Nanobody mutations against a tetratricopeptide repeat protein from Clostridium celatum

Target sequence: MLKSGDYYADVVANYTKAEEYYNLAKPFVSKTDEIYYKLAMLDVHQEKFEDAIVDLEEAINVNSENENYYRALGTIYFNENDNEKALEFIRKAFMVNENDVLTLNNAACYYMIVEEDVWRAYANIESAYDDMPKELDEKTKATIIDNYNKIKKVYDVVANDSGAVITVPTLELVY

Starting nanobody, numbered sequentially along the chain: EVQLVESGGGVVQPGGSLRLSCVASRIISRPRDMAWYRQTPGNQRDWLATINSRDDTFYADSVKGRFTVSRDNAKNTVYLQMNSLRPEDTALYYCRDYLFDYWGQGTLVTVSS

A model of the two together, with the target as the first chain:
Amino acid sequence: MLKSGDYYADVVANYTKAEEYYNLAKPFVSKTDEIYYKLAMLDVHQEKFEDAIVDLEEAINVNSENENYYRALGTIYFNENDNEKALEFIRKAFMVNENDVLTLNNAACYYMIVEEDVWRAYANIESAYDDMPKELDEKTKATIIDNYNKIKKVYDVVANDSGAVITVPTLELVY
Amino acid sequence: EVQLVESGGGVVQPGGSLRLSCVASRIISRPRDMAWYRQTPGNQRDWLATINSRDDTFYADSVKGRFTVSRDNAKNTVYLQMNSLRPEDTALYYCRDYLFDYWGQGTLVTVSS
Repeated sequence: MLKSGDYYADVVANYTKAEEYYNLAKPFVSKTDEIYYKLAMLDVHQEKFEDAIVDLEEAINVNSENENYYRALGTIYFNENDNEKALEFIRKAFMVNENDVLTLNNAACYYMIVEEDVWRAYANIESAYDDMPKELDEKTKATIIDNYNKIKKVYDVVANDSGAVITVPTLELVY
Repeated sequence: EVQLVESGGGVVQPGGSLRLSCVASRIISRPRDMAWYRQTPGNQRDWLATINSRDDTFYADSVKGRFTVSRDNAKNTVYLQMNSLRPEDTALYYCRDYLFDYWGQGTLVTVSS
């Protein structure tokens, strides 16, 4: 049931079938928080963000110590222009795992876009860039590298000219 | 939880020197981007100096050549050496950890004749 859900989500891109198999698997797995997370990511792919939030809240209710759930909430709220909640959940993901490079990437994007805090943006993206796991998927790795290069370009200008006018680059948060 | 504690402030005559310290409450396994700021009453905190994770240093024009930021990672401490102090350097001095946005409570520097 779970493997069938993953097949329909990842290979076929049939999210209705993936959801059906995940719900069928739910009573037979001990880590039901992981099923809620998979359902939330299906909803994100379909732009069903209200449903994704509900599923992530259920995942947190089962396991409050997984930074992935808070990080995903932070990204959803950021993309919905709720900056206050975006920061709340980015910070919560930090508190659960200070070394999560995906959270550090998202924090860097937030500080640059929302606060225009170049020093803080660079500190976070530098840490994410330097500590990327070798196992990280290529798309996410490329996203972090691209964000790093854009933020570093702004950082290099501001660090050598405190009066420089900056243009906020286009940056991408991850789930 | 990380807490930052500044020390080394005091009263000094114009032209004098002080060395400020900023100690983090726990040992951090990698160098952090850290900064010094100062604040006068009724004003926002002004950036003074940054030391990044690679020990590159950056300074505001108002303090360039007079202030030096440095660190001792074994002691989890960042320093601000302040030379050729002027009355306008009188302020509450803060350190900041950029990664988690932590601030200390500040240490007062008074420069007066």

All structures and binding outcomes here are computed by a model, not measured.

1. Does R30Y+D33E+N52I+Y98S affect how the binder engages the target? Prediction: it seems to, as binding weakens sharply. In the parent (the best design so far), CDR1's R30 pairs with target D130 and D131, and CDR3's Y98 rests against target W119 and R120. Losing that charge and ring may matter, but the mutant cannot be placed reliably.

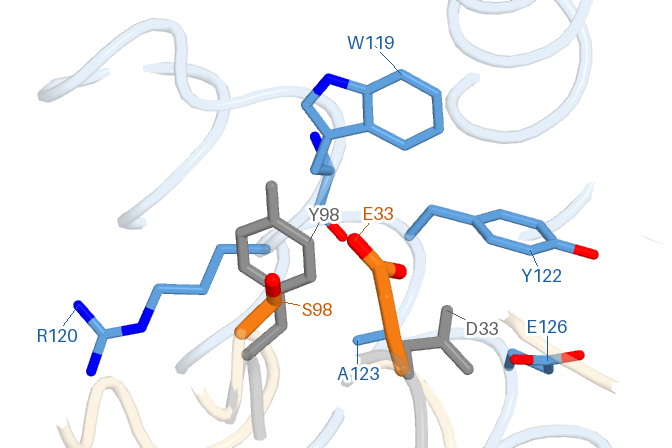
Y98S and D33E, overlaid on the parent's pose near target W119, R120 and E126, with old side chains gray, new ones orange and target residues blue. Dashes in these pictures mark polar contacts in a single prediction; only those that persist from model to model count as bonds in the text.

2. Does R26K+N52F+Y98Q+D101A help, hurt or do neither? Prediction: it hurts badly. Alanine cannot keep the salt bridges from CDR3's D101 to target R91 and R120, and glutamine lacks the ring of binder Y98. With the binding position uncertain, neither can be singled out.

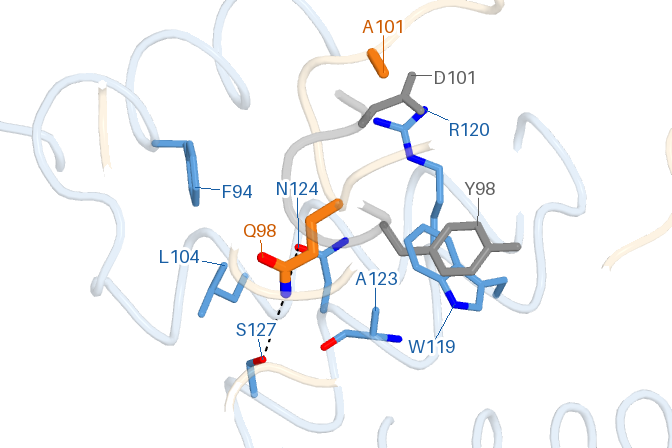
Y98Q and D101A near target W119, R120 and N124.

3. Is R30V+R54N worth pursuing? Prediction: no, it binds worse. Binder R30 loses its salt bridges to target D130 and D131, and CDR2's R54 loses its bridge to target E126. Neither neutral replacement makes lasting contact, suggesting that this acidic patch favors long, positive side chains.

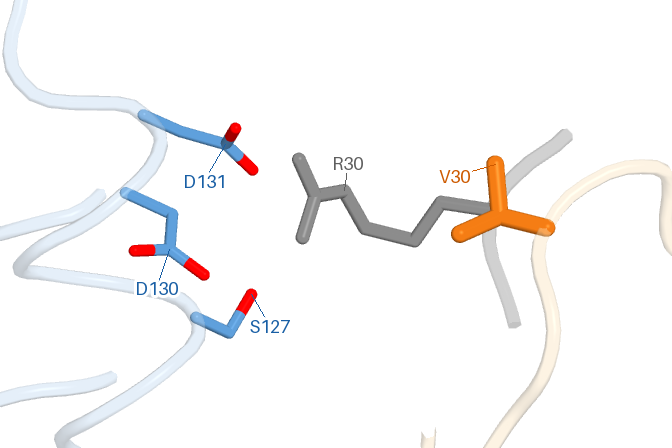
R30V near target D130 and D131.

4. Does S53A+F58A+Y98F+D101N undermine what the parent does well? Prediction: no, it keeps pace. The alanines give up CDR2 contacts with target E126, W119 and Y155. The binder shifts, however, bringing its F98 against target F94, while its N101 hydrogen-bonds to target R120. Gains may offset losses, and the parent stays.

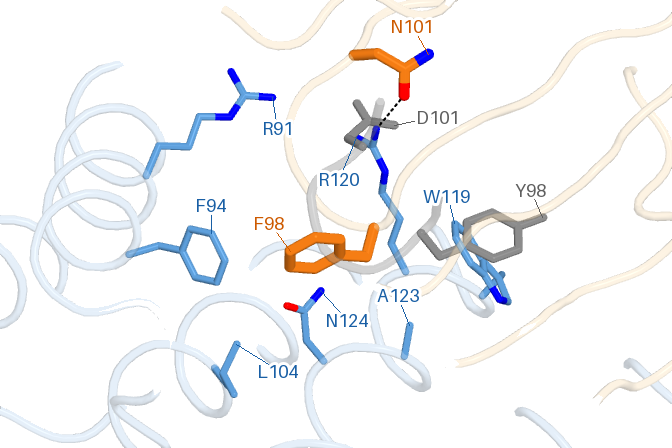
Y98F and D101N near target R91, F94 and R120.

5. Is D33A+F58R+Y98E+L99N better, worse or tied? Prediction: worse. CDR3's L99 packed against target L104 and N124, whereas asparagine hydrogen-bonds to N124 and the A123 backbone. Binder W47 and T50 also leave target W119. The new polar bonds may not repay the lost hydrophobic packing.

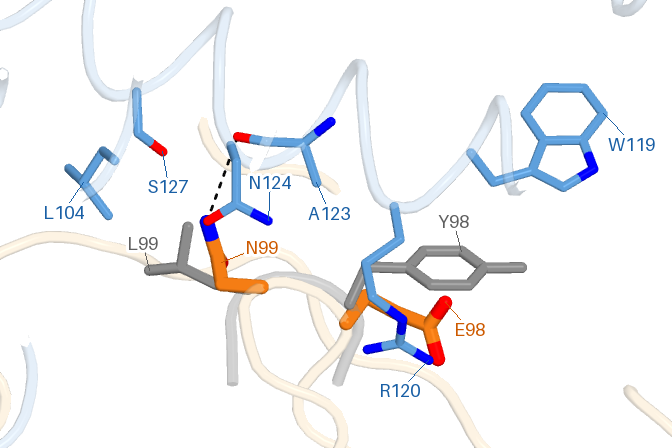
L99N and Y98E near target L104, R120 and N124.

6. Does F58Y+R96N+F100I+D101Y change binding? Prediction: apparently so, with a steep decline. CDR3 gives up the F100 ring that lay against target F94, along with salt bridges from its R96 to target D117 and its D101 to target R91 and R120. No dependable arrangement emerges to show which loss matters.

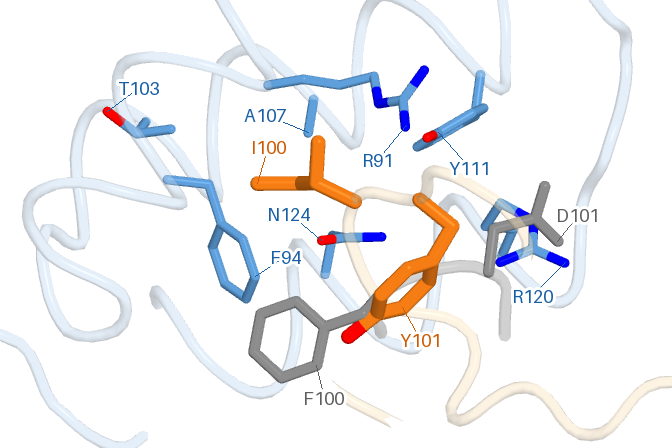
F100I and D101Y near target R91, F94 and R120.

7. How does R30K+N52D+S53T+F100D rate? Prediction: it hurts greatly. The model cannot settle where this mutant sits. Plausibly, aspartate at binder position 100 suits neither the hydrophobic ring of target F94 nor the negative charge of target E98, both touched by the original phenylalanine.

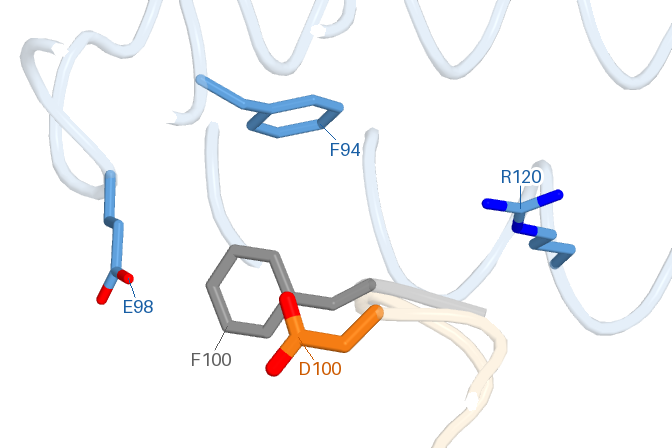
F100D, overlaid on the parent's pose near target F94 and E98.

8. Is R30K+F58Y+R96D+Y98E worth taking further? Prediction: no, it binds far worse. Binder D96 and E98 both pair with target R120, which looks favorable. Yet the bridges to target D117 and D130 disappear, as does some packing on target W119. New salt bridges alone appear to be a poor guide.

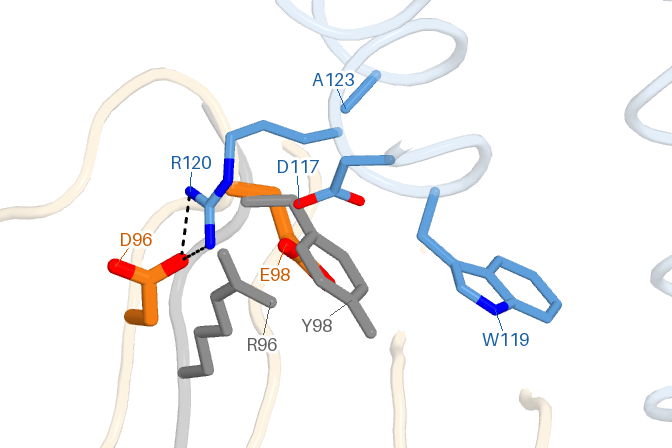
Y98E and R96D near target D117, W119 and R120.

9. Does T50P+R54K+Y98G+F100I undercut the parent? Prediction: yes, binding weakens. Glycine removes binder Y98's packing on target W119 and R120, and binder I100 only grazes target F94. Binder K54, though positive, fails to hold target E126 as arginine did, so charge alone may not suffice.

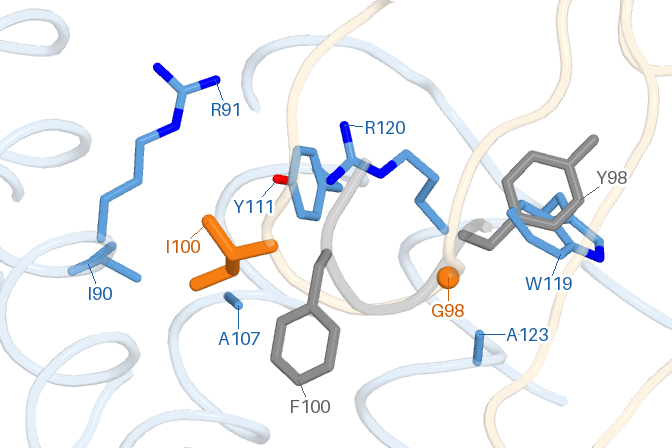
Y98G and F100I near target Y111, W119 and R120.

10. Is N52F+S53K+Y98E+L99R a gain, a loss or a tie? Prediction: a gain, making this the new parent. CDR2's F52 trades a hydrogen bond to target Y155 for packing against W119, Y122, A123 and Y155, a largely aromatic surface suited to a ring. Binder K53 reaches target D130, binder R99 hydrogen-bonds to target S127, and binder E98 keeps a backbone bond to target R120. N52F and Y98E also occur in losing mutants, so credit belongs to the combination.

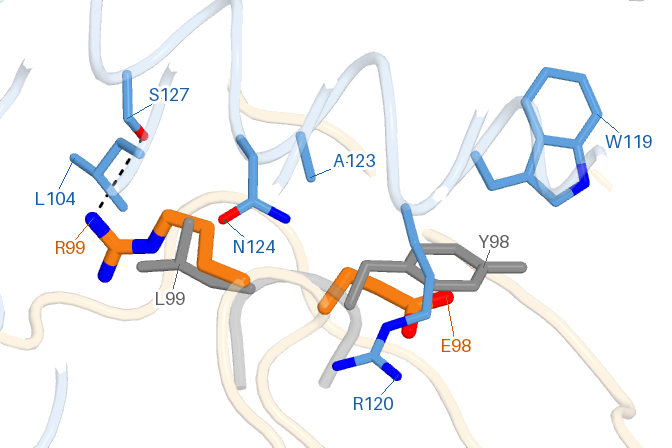
L99R and Y98E near target R120, N124 and S127.

11. Does I28T+F52L+R99N+F100Y have an effect? Prediction: it seems to, with much weaker binding. Binder L52 merely brushes target Y122 and Y155, and CDR1's T28 loses touch with target N99. Binder N99 and Y100 add hydrogen bonds, but these probably cannot replace the broad packing of binder F52.

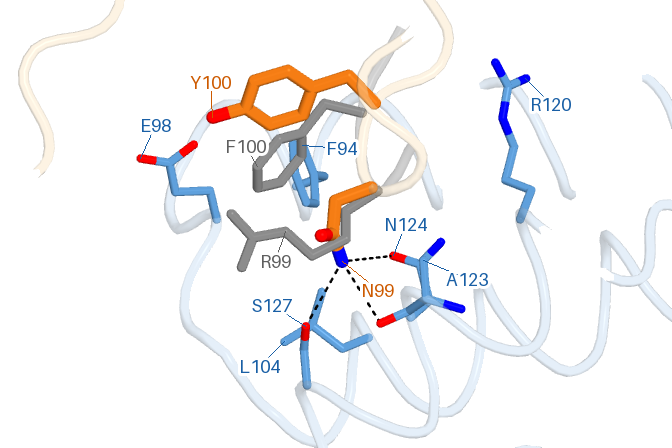
R99N and F100Y near target F94, E98 and N124.

12. Is D33A+D55G helpful, harmful or neutral? Prediction: helpful, and both mutations carry forward. CDR1's D33 sat near the like-charged target E126; alanine removes that charge while still packing on target A123. Relieved repulsion is a likely explanation, although CDR2's G55, which makes no stable contact, could contribute through loop flexibility.

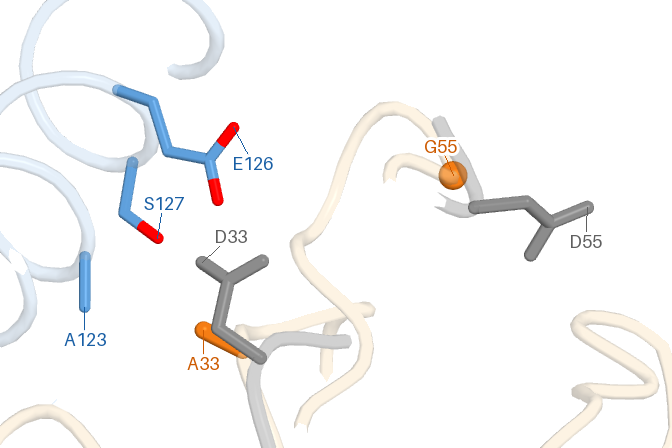
D33A and D55G near target A123 and E126.

13. Does R54T+R96F+E98Q+F100L merit pursuit? Prediction: no, it binds worse. Binder T54 loses arginine's salt bridge to target D130 and hydrogen bond to target Y148. Binder L100 keeps target F94 and Y111 but leaves I90, R91 and A107. These losses may outweigh removing binder R96's positive charge from beside target R120.

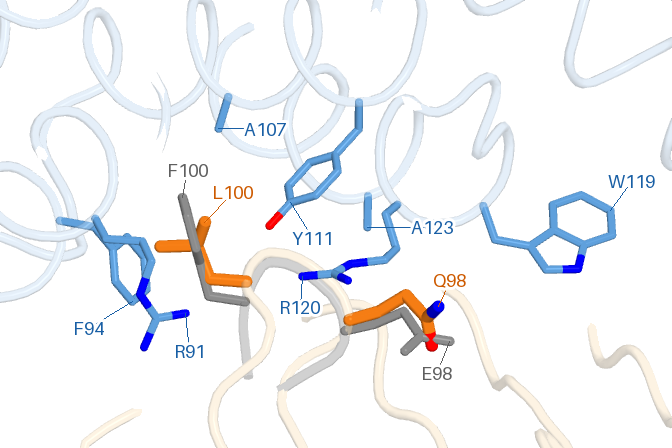
F100L and E98Q near target F94, Y111 and R120.

14. Does R30Y+F52W+F100Y+Y102N erode the parent's strengths? Prediction: yes, severely. Binder R30 can no longer form its salt bridge to target D131, and the larger rings at binder positions 52 and 100 may crowd sites that fit phenylalanine. The mutant's placement is too uncertain to confirm this.

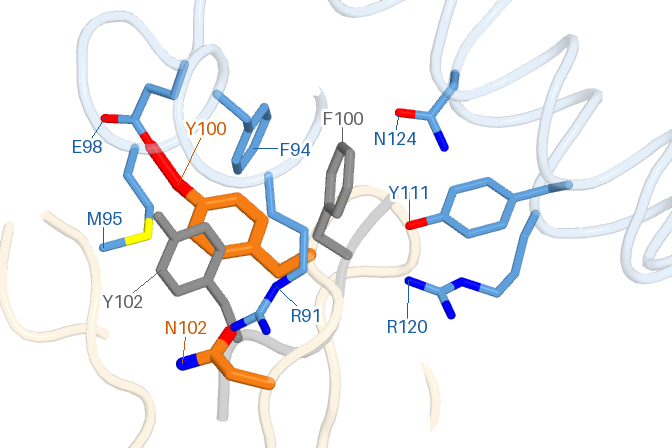
F100Y and Y102N near target R91, F94 and Y111.

15. Which describes R32S+F52S+R54Q+Y102G: better, worse or tied? Prediction: worse. Binder S52 abandons the aromatic surface around target W119, while binder S32 and Q54 lose salt bridges to target E98 and D130, respectively. The binder shifts, and a hydrogen bond from its Q54 to target E126 seems insufficient compensation.

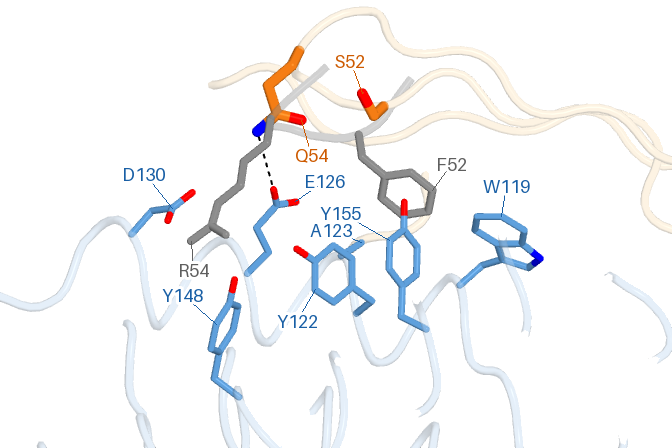
F52S and R54Q near target W119, E126 and Y155.

16. Does S29K+P31K+R32F+F58A alter binding? Prediction: it seems to, as binding improves, giving a new parent. Binder A58 still touches target W119 but releases Y155 and A159. In CDR1, K29 has no lasting partner, and K31 and F32 only skim target S127. These contacts do not explain the gain, which may be indirect: binder R54 now packs and pairs with target E126.

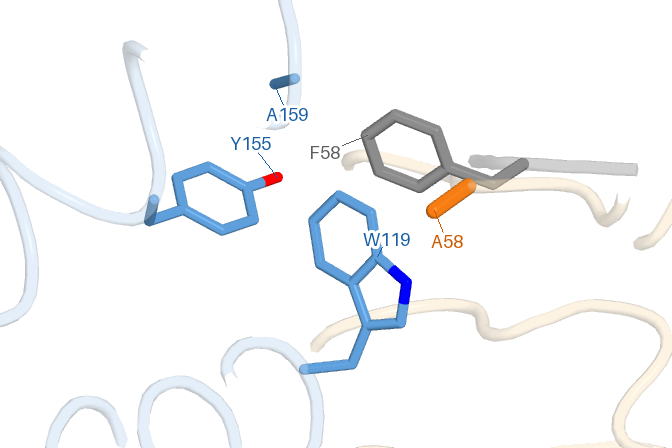
F58A near target W119, Y155 and A159.

17. Does F52N+K53S+A58R+R99N help, hurt or make no difference? Prediction: it hurts considerably. Binder N52 loses the aromatic packing, binder S53 loses the salt bridge to target D131, and binder N99 loses the one to target E98. Binder R58 finds target E126 as the pose moves, apparently too little in return.

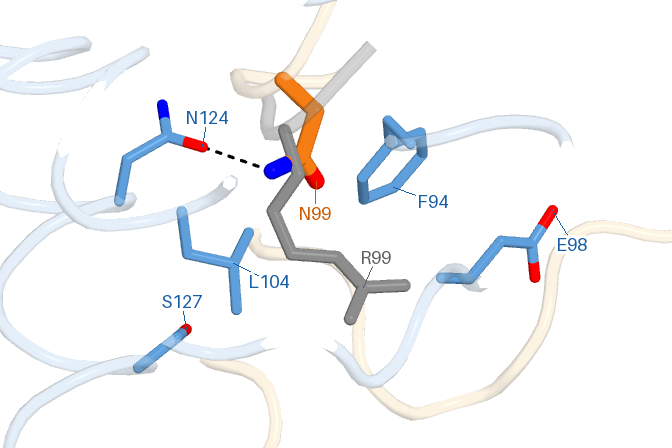
R99N near target F94, E98 and N124.

The best design overall is mutant 16, predicted to bind far better than the start. It carries S29K+P31K+R32F+D33A+N52F+S53K+D55G+F58A+Y98E+L99R, and its interface is modelled with confidence.

Final sequence: EVQLVESGGGVVQPGGSLRLSCVASRIIKRKFAMAWYRQTPGNQRDWLATIFKRGDTAYADSVKGRFTVSRDNAKNTVYLQMNSLRPEDTALYYCRDERFDYWGQGTLVTVSS

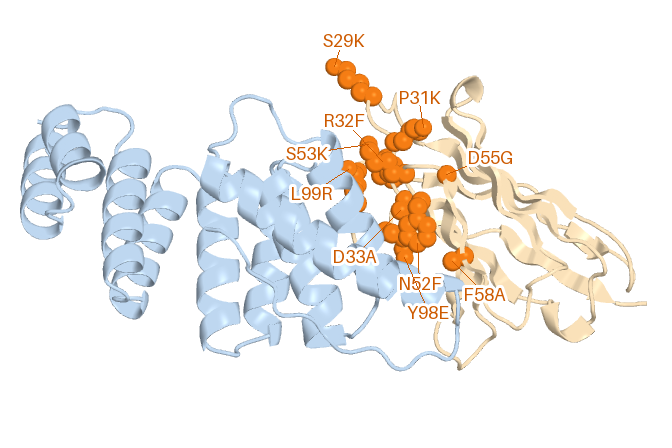
The final complex, with the target pale blue, the binder pale orange and side chains that differ from the start as orange spheres.

The predictions favor phenylalanine at two binder positions: 52, against target W119, Y122, A123 and Y155, and 100, against target R91, F94 and M95. They also favor matched charges. Binder K53 and R54 meet the acidic patch of target E126, D130 and D131, with binder R30 alongside. Binder R26 and R99 pair with target E98, while binder E98 and D101 pair with target R120, and D101 with target R91 too. Small, neutral alanine suits binder position 33 and is tolerated at 58.

The predictions argue against an acid at binder position 33, asparagine at 99, and replacing binder R30, F52, R54 or F100. Every such replacement comes in a mutant expected to bind worse, though always with other mutations, so these are trends rather than isolated effects.